Side-chain recognition between a minibinder and a MerR family regulator

The target was a MerR family DNA-binding transcriptional regulator from Alphaproteobacteria, possibly a single domain of the full protein.

Target sequence: MTYTITDLATEFGVTPRALRFYEEKGMLAPERRGQARLYSKRDRARLKLILNGRDVGLTLYEIRTILDLYDGDAEGTARQYRHALGIFRRRMEAVKKLRDEAEAQLAKLETACRDFEGRLSPKAPKDDSVKPVGSKHKTRAA

Starting binder, 71 residues: GELEEAKEALERADPDNEFMVLLLEVNVVAILEKLKENGKDNEDNEEWRRAKKLLAEIRKRQREIAARKAQ

Folding the sequences together gives this model.
């Protein structure tokens, strides 16, 4: 059973260009029949792993390394598991740091919102001496 | 061997371990391809039958995970 580029693009909601990019990076290995690329069942399984790894923010290098470590014996499988574990742990710690940073940013904004809402309250003292100030800052989401 | 280790990994994995299931799929499909290359892709071959059955179990687990995520 083989799949065309359109078959995989449609099934997985990706562009043909993305599939050609993964081929260029050595992650998929379709056979060529004239101008057509024919993807194997193995290519389809690899694509599923690629997309799920990207979904959690793994780099293409990390995903390719996992895919390339399999050699069909017990030693290869254990090495694959150990490598995948290390990659997942590093990504998990990075995501935890991003979460903490986002929580800190949210707390700052909540405090600011409460203060400004208090000054706009109908019962709050009105102070017209405050001039409009453009505030520009770069919010980083990581 | 390889199939028995893959089957044990699937049975012992957390039911929601999507990455384990994906890794096992890649490995089992590779086994099926090697068997096909060696002309052993027939129902008389026990390894072929076991690999096909395990792949079906892997696919079932994938559907179960997807169904739970949709809830």
């Amino acid at each position: 059973m083989t799949y065309t580029i359109t078959d995989l693009a449609t099934e997985f909601g990706v562009t043909p260009r993305a599939l050609r990019f993964y081929e260029e990076k050595g992650m998929l290995a379709p056979e060529r029949r004239g101008q057509a690329r024919l993807y194997s069942k193995r290519d389809r399984a690899r694509l599923k792993l690629i997309l799920n790894g990207r979904d959690v923010g793994l780099t293409l290098y990390e995903i390719r390394t996992i895919l390339d470590l399999y050699d069909g014996d017990a030693e290869g499988t254990a090495r694959q598991y150990r490598h995948a574990l290390g990659i997942f742990r590093r990504r998990m710690e990075a995501v935890k740091k991003l979460r903490d940073e986002a929580e800190a940013q949210l707390a700052k904004l909540e405090t600011a919102c409460r203060d400004f809402e208090g000054r706009l309250s109908p019962k709050a003292p009105k102070d017209d001496s405050v001039k409009p100030v453009g505030s520009k800052h770069k919010t980083r989401a990581a | 061997g390889e199939l028995e280790e893959a089957k044990e990994a699937l049975e012992r994995a957390d039911p929601d371990n999507e990455f384990m299931v994906l890794l096992l799929e890649v490995n089992v499909v590779a086994i099926l391809e090697k068997l096909k290359e060696n002309g052993k892709d027939n129902e008389d071959n026990e390894e072929w039958r076991r690999a096909k059955k395990l792949l079906a179990e892997i696919r079932k687990r994938q559907r179960e995970i997807a169904a739970r995520k949709a809830q």

The site on the target was mostly helical. It comprised a basic stretch (Lys41, Arg42, Arg46, Lys48), nonpolar residues such as Leu49, Ile66 and Phe88, and a region around Tyr70, Asp73, Gln80 and Tyr81. The binder faced it chiefly with its second helix. Each trial altered the template, meaning the best design so far, and was compared with it. All structures and outcomes here were computed, and none was measured.

Trial 1. Binder Phe19, which lay in the second helix against target Asn52, Gly53, Val56 and Phe88, was changed to Leu. The result was a large predicted loss, and the variant could not be placed reliably on the target. Leucine is nonpolar but smaller, so the reach or flat face of the ring probably mattered.

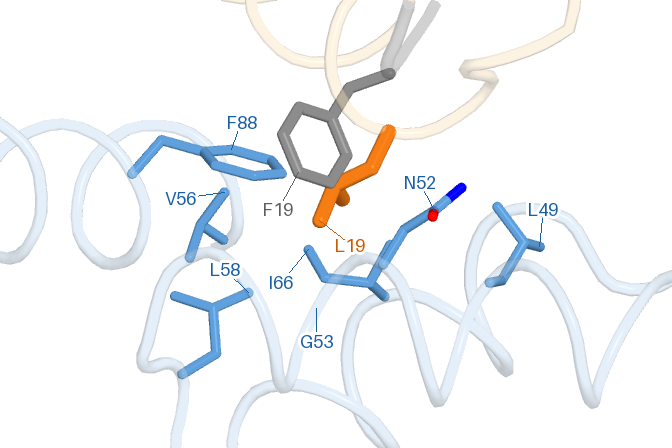
Phe19 to Leu, with the old side chain gray, the new one orange and target residues, including Asn52, Gly53 and Phe88, blue. Dashes in these pictures mark polar contacts in a single prediction; only those that persist from model to model count as bonds in the text.

Trial 2. One helical turn along, binder Leu23 rested on target Gln80 and was changed to Gln. This variant was far inferior by the score. No dependable binding mode emerged, perhaps because an amide is costly to remove from water where a hydrocarbon had packed.

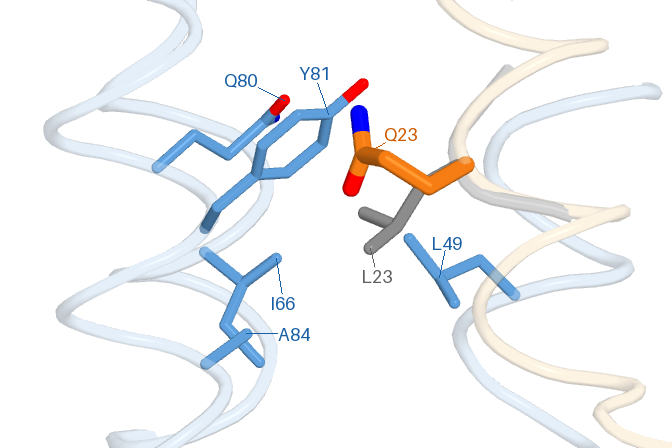
Leu23 to Gln, laid onto the template's pose, with target Leu49, Ile66, Gln80 and Tyr81.

Trial 3. Binder Val29, in the second helix, touched only target Arg42 and was changed to Tyr. The predicted effect was positive, and the variant became the template. Tyr29 spread across target Lys41, Arg42 and Ala45, and binder Lys52 was no longer near the like charge of Lys41. The broad ring plausibly covered the hydrocarbon stems of the basic side chains better than valine could.

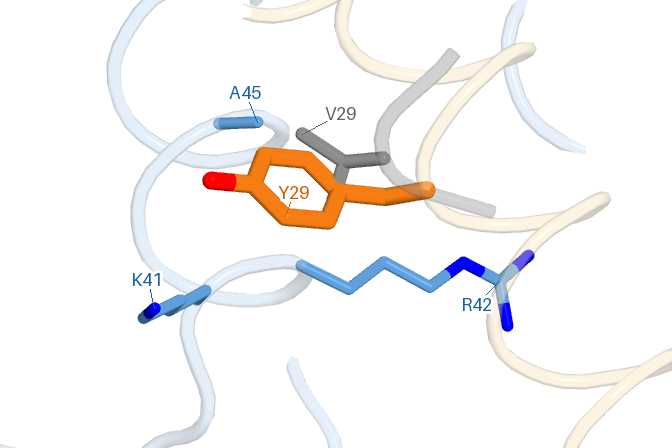
Val29 to Tyr beside target Lys41, Arg42 and Ala45.

Trial 4. Three binder changes came together: Glu2 to Lys, Leu22 to Phe and Asn27 to Arg. In the first helix, Glu2 had touched target Gly72 and Asp73, hydrogen bonding to the latter's backbone. In the second, Leu22 had met target Lys48, Leu49 and Asn52, while Asn27 lay on target Tyr70 and hydrogen bonded to Gln80. The variant was a much poorer predicted binder, with no reliable placement. Added bulk or positive charge may have been responsible, but no single change could be blamed.

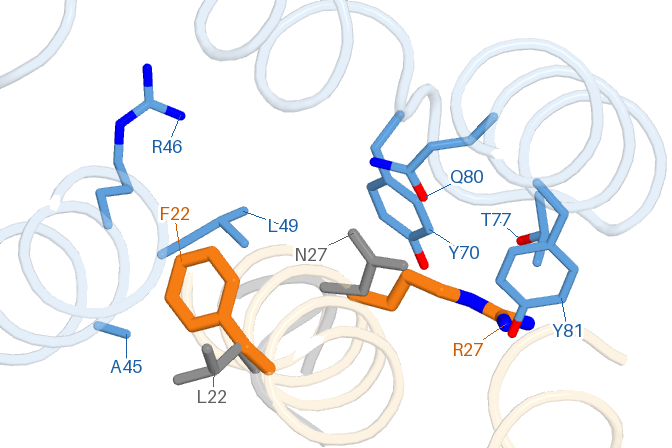
Leu22 to Phe and Asn27 to Arg, laid onto the template's pose, with target Leu49, Tyr70 and Gln80.

Trial 5. Binder Asn38, a second-helix residue without lasting target contact, was changed to Lys. The predicted effect was about neutral, and the template was retained. The lysine did not engage the target either, which probably explained the indifference.

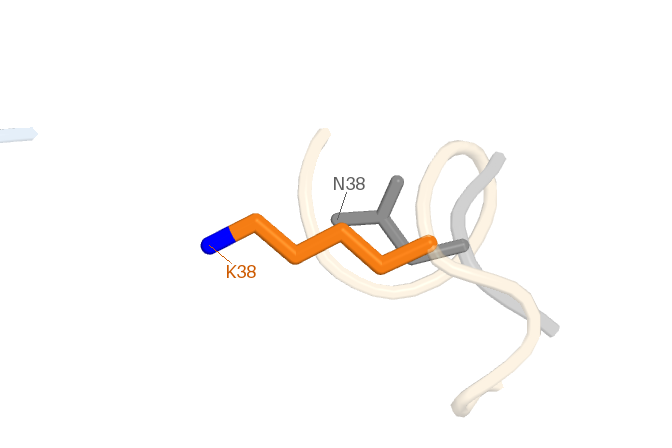
Asn38 to Lys, with no target residue near enough to be drawn.

Trial 6. Glu2 to Ile and Ala6 to Ile, both in the binder's first helix, were combined with Asn38 to Lys. Of the old residues, only Glu2 had consistently met the target, at loop residues Gly72 and Asp73. There was a predicted gain, and all three changes were carried forward. Ile2 leaned on target Asp73 without the backbone hydrogen bond, while Ile6 and Lys38 made no persistent contact. Since Lys38 alone had been neutral, one or both isoleucines probably contributed, though the contacts did not show how.

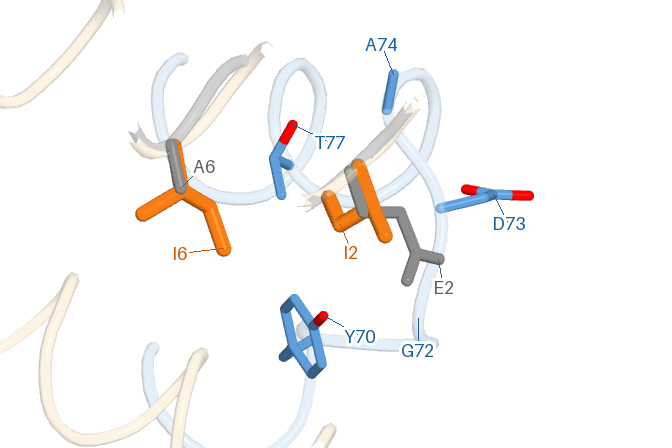
Glu2 to Ile and Ala6 to Ile near target Gly72, Asp73 and Ala74.

Trial 7. Binder Phe19, now seated against target Leu49, Gly53 and Phe88, was changed to Asp. The predicted effect was strongly negative, and the modelled complex became uncertain. A short carboxylate would be expected to cover little of this nonpolar surface and to resist burial there.

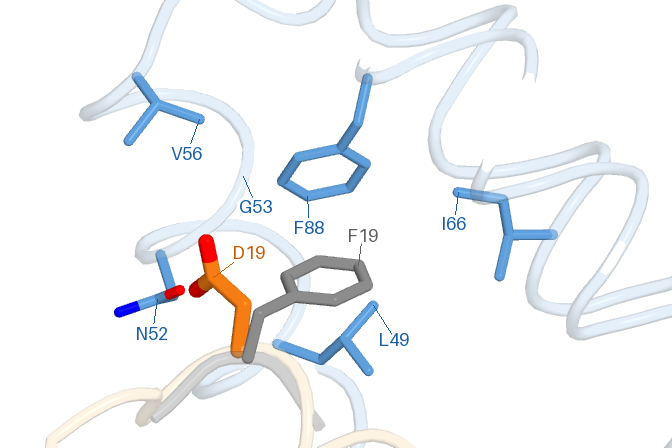
Phe19 to Asp, laid onto the template's pose, with target Leu49, Gly53 and Phe88.

Trial 8. Asn27 to Pro replaced the binder residue that touched target Tyr70 and hydrogen bonded to Gln80. A large predicted loss followed. Proline still met Tyr70 but lacked the hydrogen bond. Binder Phe19, Leu23 and Val26 parted from target Gly53, Gln80 and Leu67, respectively, while binder Ala30 and Glu33 reached target Arg42 and Ser40. Having no backbone NH, proline may also have distorted the helix and shifted its seating.

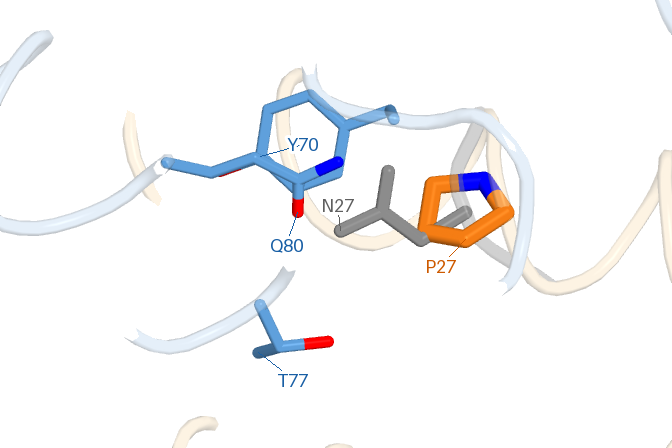
Asn27 to Pro beside target Tyr70, Thr77 and Gln80.

Trial 9. Phe19 to His exchanged the binder ring that lay on target Leu49, Gly53 and Phe88. The variant was inferior by the score. His19 hydrogen bonded to target Asn52 and touched Val56 and Phe88, but left Leu49 and Gly53. The new bond apparently did not repay the nonpolar packing given up by a smaller, more polar ring.

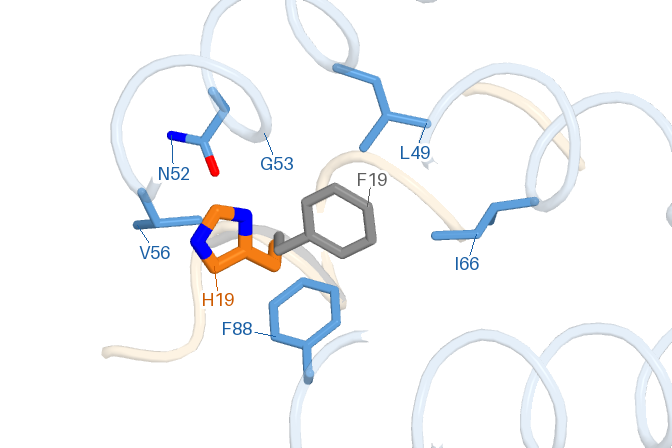
Phe19 to His among target Leu49, Asn52, Val56 and Phe88.

Trial 10. Binder Asn27, the partner of target Tyr70 and Gln80, was changed to Asp. This gave a poorer predicted binder. Both the packing and the hydrogen bond survived, so the contacts did not account for the result. One possibility was that a charged group paid more than a neutral amide of similar shape for leaving water.

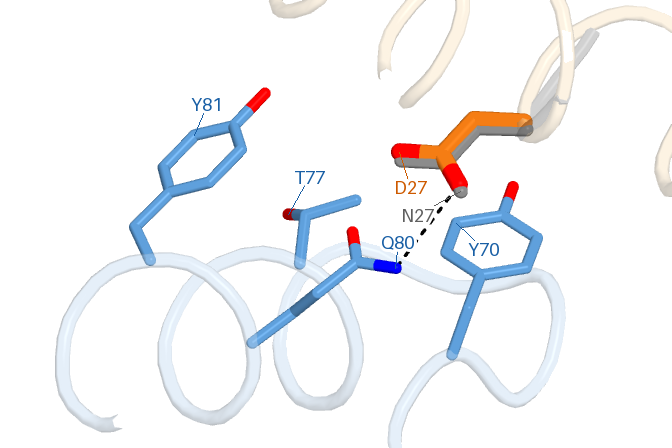
Asn27 to Asp with target Tyr70, Thr77, Gln80 and Tyr81.

Trial 11. Arg59, in the binder's third helix, stood near target Arg44 and Lys48 and was changed to Leu. The variant was superior by the score and became the template. Leu59 only grazed Lys48, so the benefit more likely came from relieving repulsion between positive charges than from new packing.

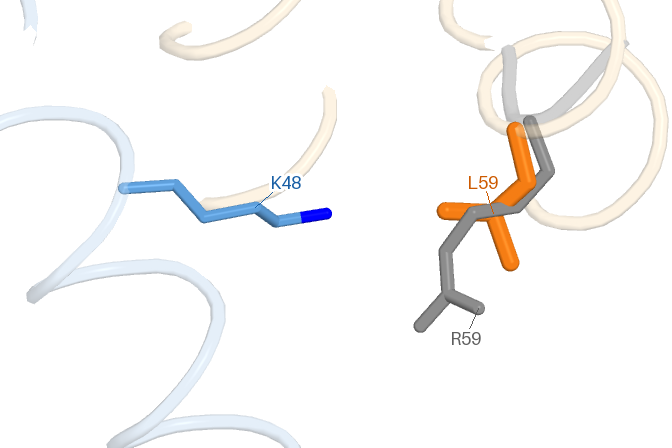
Arg59 to Leu beside target Lys48.

Trial 12. The binder received Ile2 to Asp, Asn27 to Trp and Tyr29 to Val. Ile2 had touched target Asp73, Asn27 had engaged Tyr70 and Gln80, and Tyr29 had covered Lys41, Arg42 and Ala45. Together the changes brought a large predicted loss. Asp2 merely brushed the target near Gly72, Trp27 kept Tyr70 without the bond to Gln80, and Val29 reached only Arg42. These sacrifices apparently outweighed a new salt bridge from binder Lys34 to target Asp73, although their shares could not be separated.

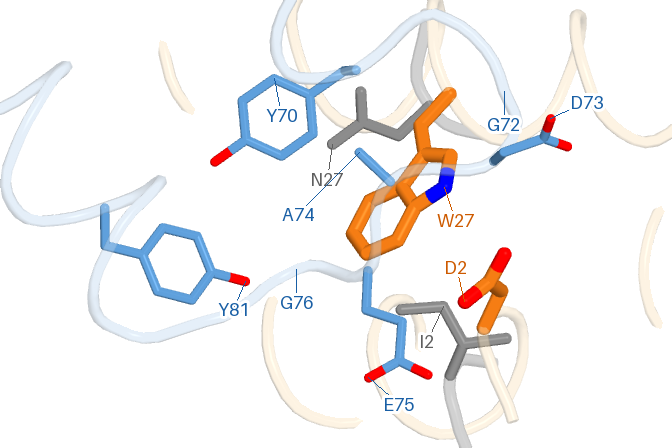
Ile2 to Asp and Asn27 to Trp with target Tyr70, Gly72, Asp73 and Tyr81.

Trial 13. Binder Asn27, still lying on target Tyr70 and bonded to Gln80, was changed to Leu. By the score, the variant was far inferior. Leucine met target Tyr70 and Tyr81 but could not form the hydrogen bond. Binder Phe19 gained contacts, while Ile2, Glu5 and Glu18 lost their links to target Asp73, Ala74 and Asn52, respectively. Taken with the aspartate result, this suggested a need for a side chain that was both neutral and able to hydrogen bond.

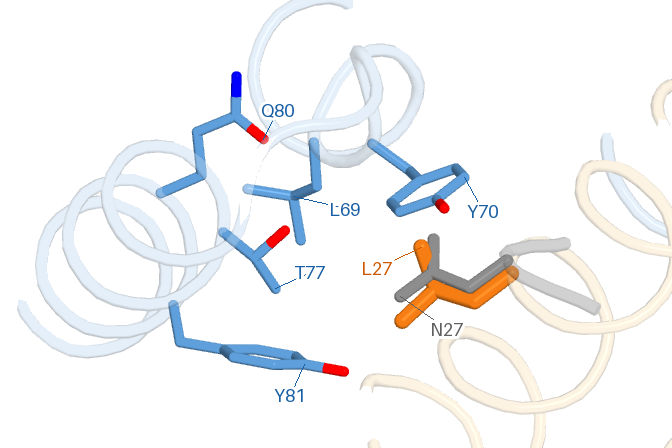
Asn27 to Leu among target Tyr70, Gln80 and Tyr81.

Trial 14. Phe19 to Leu was repeated on the current template, where the binder's ring contacted target Leu49, Gly53, Ile66 and Phe88. The predicted effect was negative, though less so than in trial 1. Leu19 reached only target Asn52 and Phe88, binder Glu18 lost its hydrogen bond to Asn52, and binder Leu23 left target Leu49. The intervening changes may have cushioned the loss, but leucine again seemed too small for the patch.

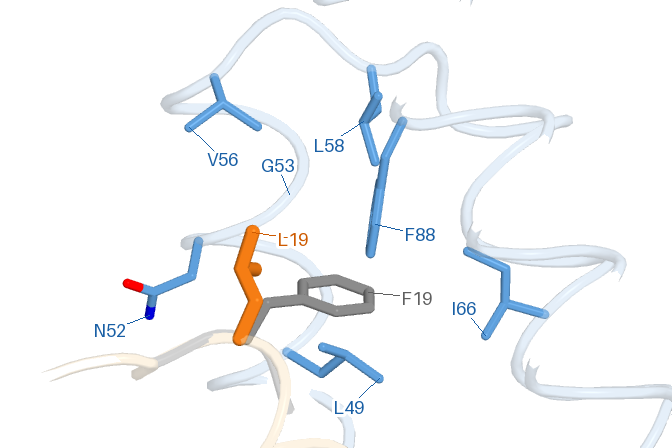
Phe19 to Leu with target Leu49, Asn52, Ile66 and Phe88.

Trial 15. Binder Glu25, in the second helix, touched target Ala45 and formed a salt bridge with Lys48. Changing it to Lys produced a much poorer predicted binder, for which no trustworthy arrangement was found. The reversal presumably turned attraction to the target's basic stretch into repulsion.

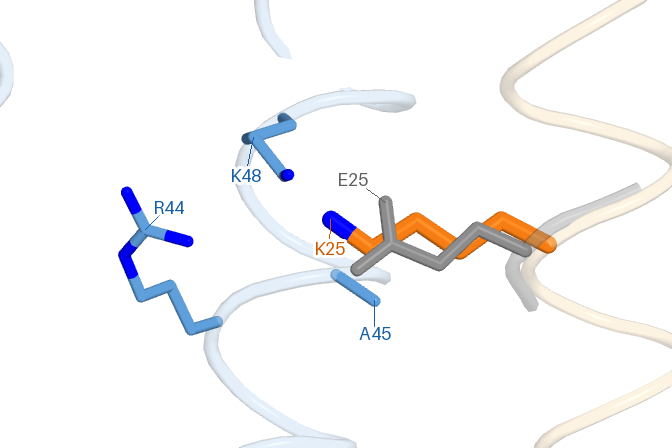
Glu25 to Lys, laid onto the template's pose, with target Arg44, Ala45 and Lys48.

Trial 16. Binder Met20, which leaned from the second helix onto target Tyr81, was changed to Trp. The variant was about level by the score, so the template stayed. Tryptophan also rested on Tyr81, and its extra bulk appeared to find nothing more to cover.

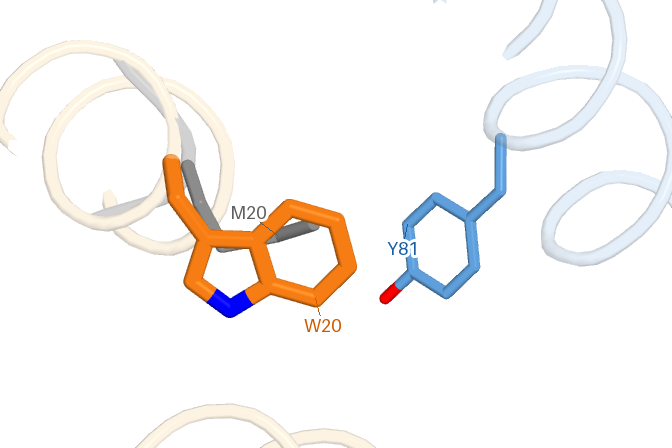
Met20 to Trp beside target Tyr81.

Trial 17. Met20 to Thr altered the same binder neighbour of target Tyr81. The outcome was a predicted loss. Threonine kept no regular contact with the target, probably being too short to span a gap that methionine and tryptophan both crossed.

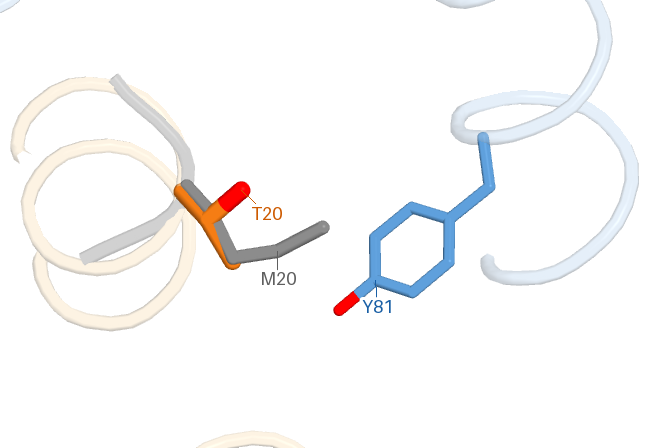
Met20 to Thr beside target Tyr81.

The best design of the series was the template from trial 11, which carried Glu2 to Ile, Ala6 to Ile, Val29 to Tyr, Asn38 to Lys and Arg59 to Leu. It was a far better predicted binder than the start, and its interface was modelled with confidence.

Final sequence: GILEEIKEALERADPDNEFMVLLLEVNVYAILEKLKEKGKDNEDNEEWRRAKKLLAEILKRQREIAARKAQ

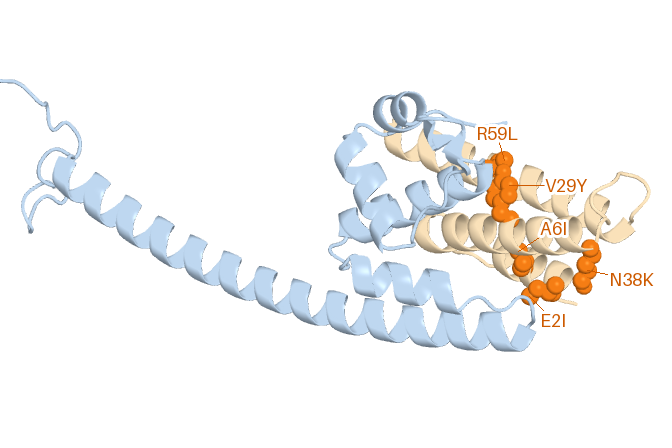
The whole final complex, with the target pale blue, the binder pale orange and the side chains that differ from the start as orange spheres.

The predictions favored an interface carried by the binder's second helix. Its nonpolar centre called for Phe19 against target Leu49, Gly53, Ile66 and Phe88, with Leu23 alongside and a long side chain at position 20, Met or Trp, to reach target Tyr81. Binder Leu22 and Val26 also lay on target Leu49, although neither was varied alone. Further along, the preference was for the small neutral amide of Asn27, bonded to target Gln80, and the broad ring of Tyr29 over target Lys41, Arg42 and Ala45.

Opposite target Lys48, the predictions favored an acidic residue at binder position 25 and an uncharged one at 59. The first-helix isoleucines were supported only as part of a combined change. The features to avoid were positive charge facing the basic stretch, smaller or polar residues at 19, a short side chain at 20, a polar one at 23, and proline, charge or a purely nonpolar group at 27.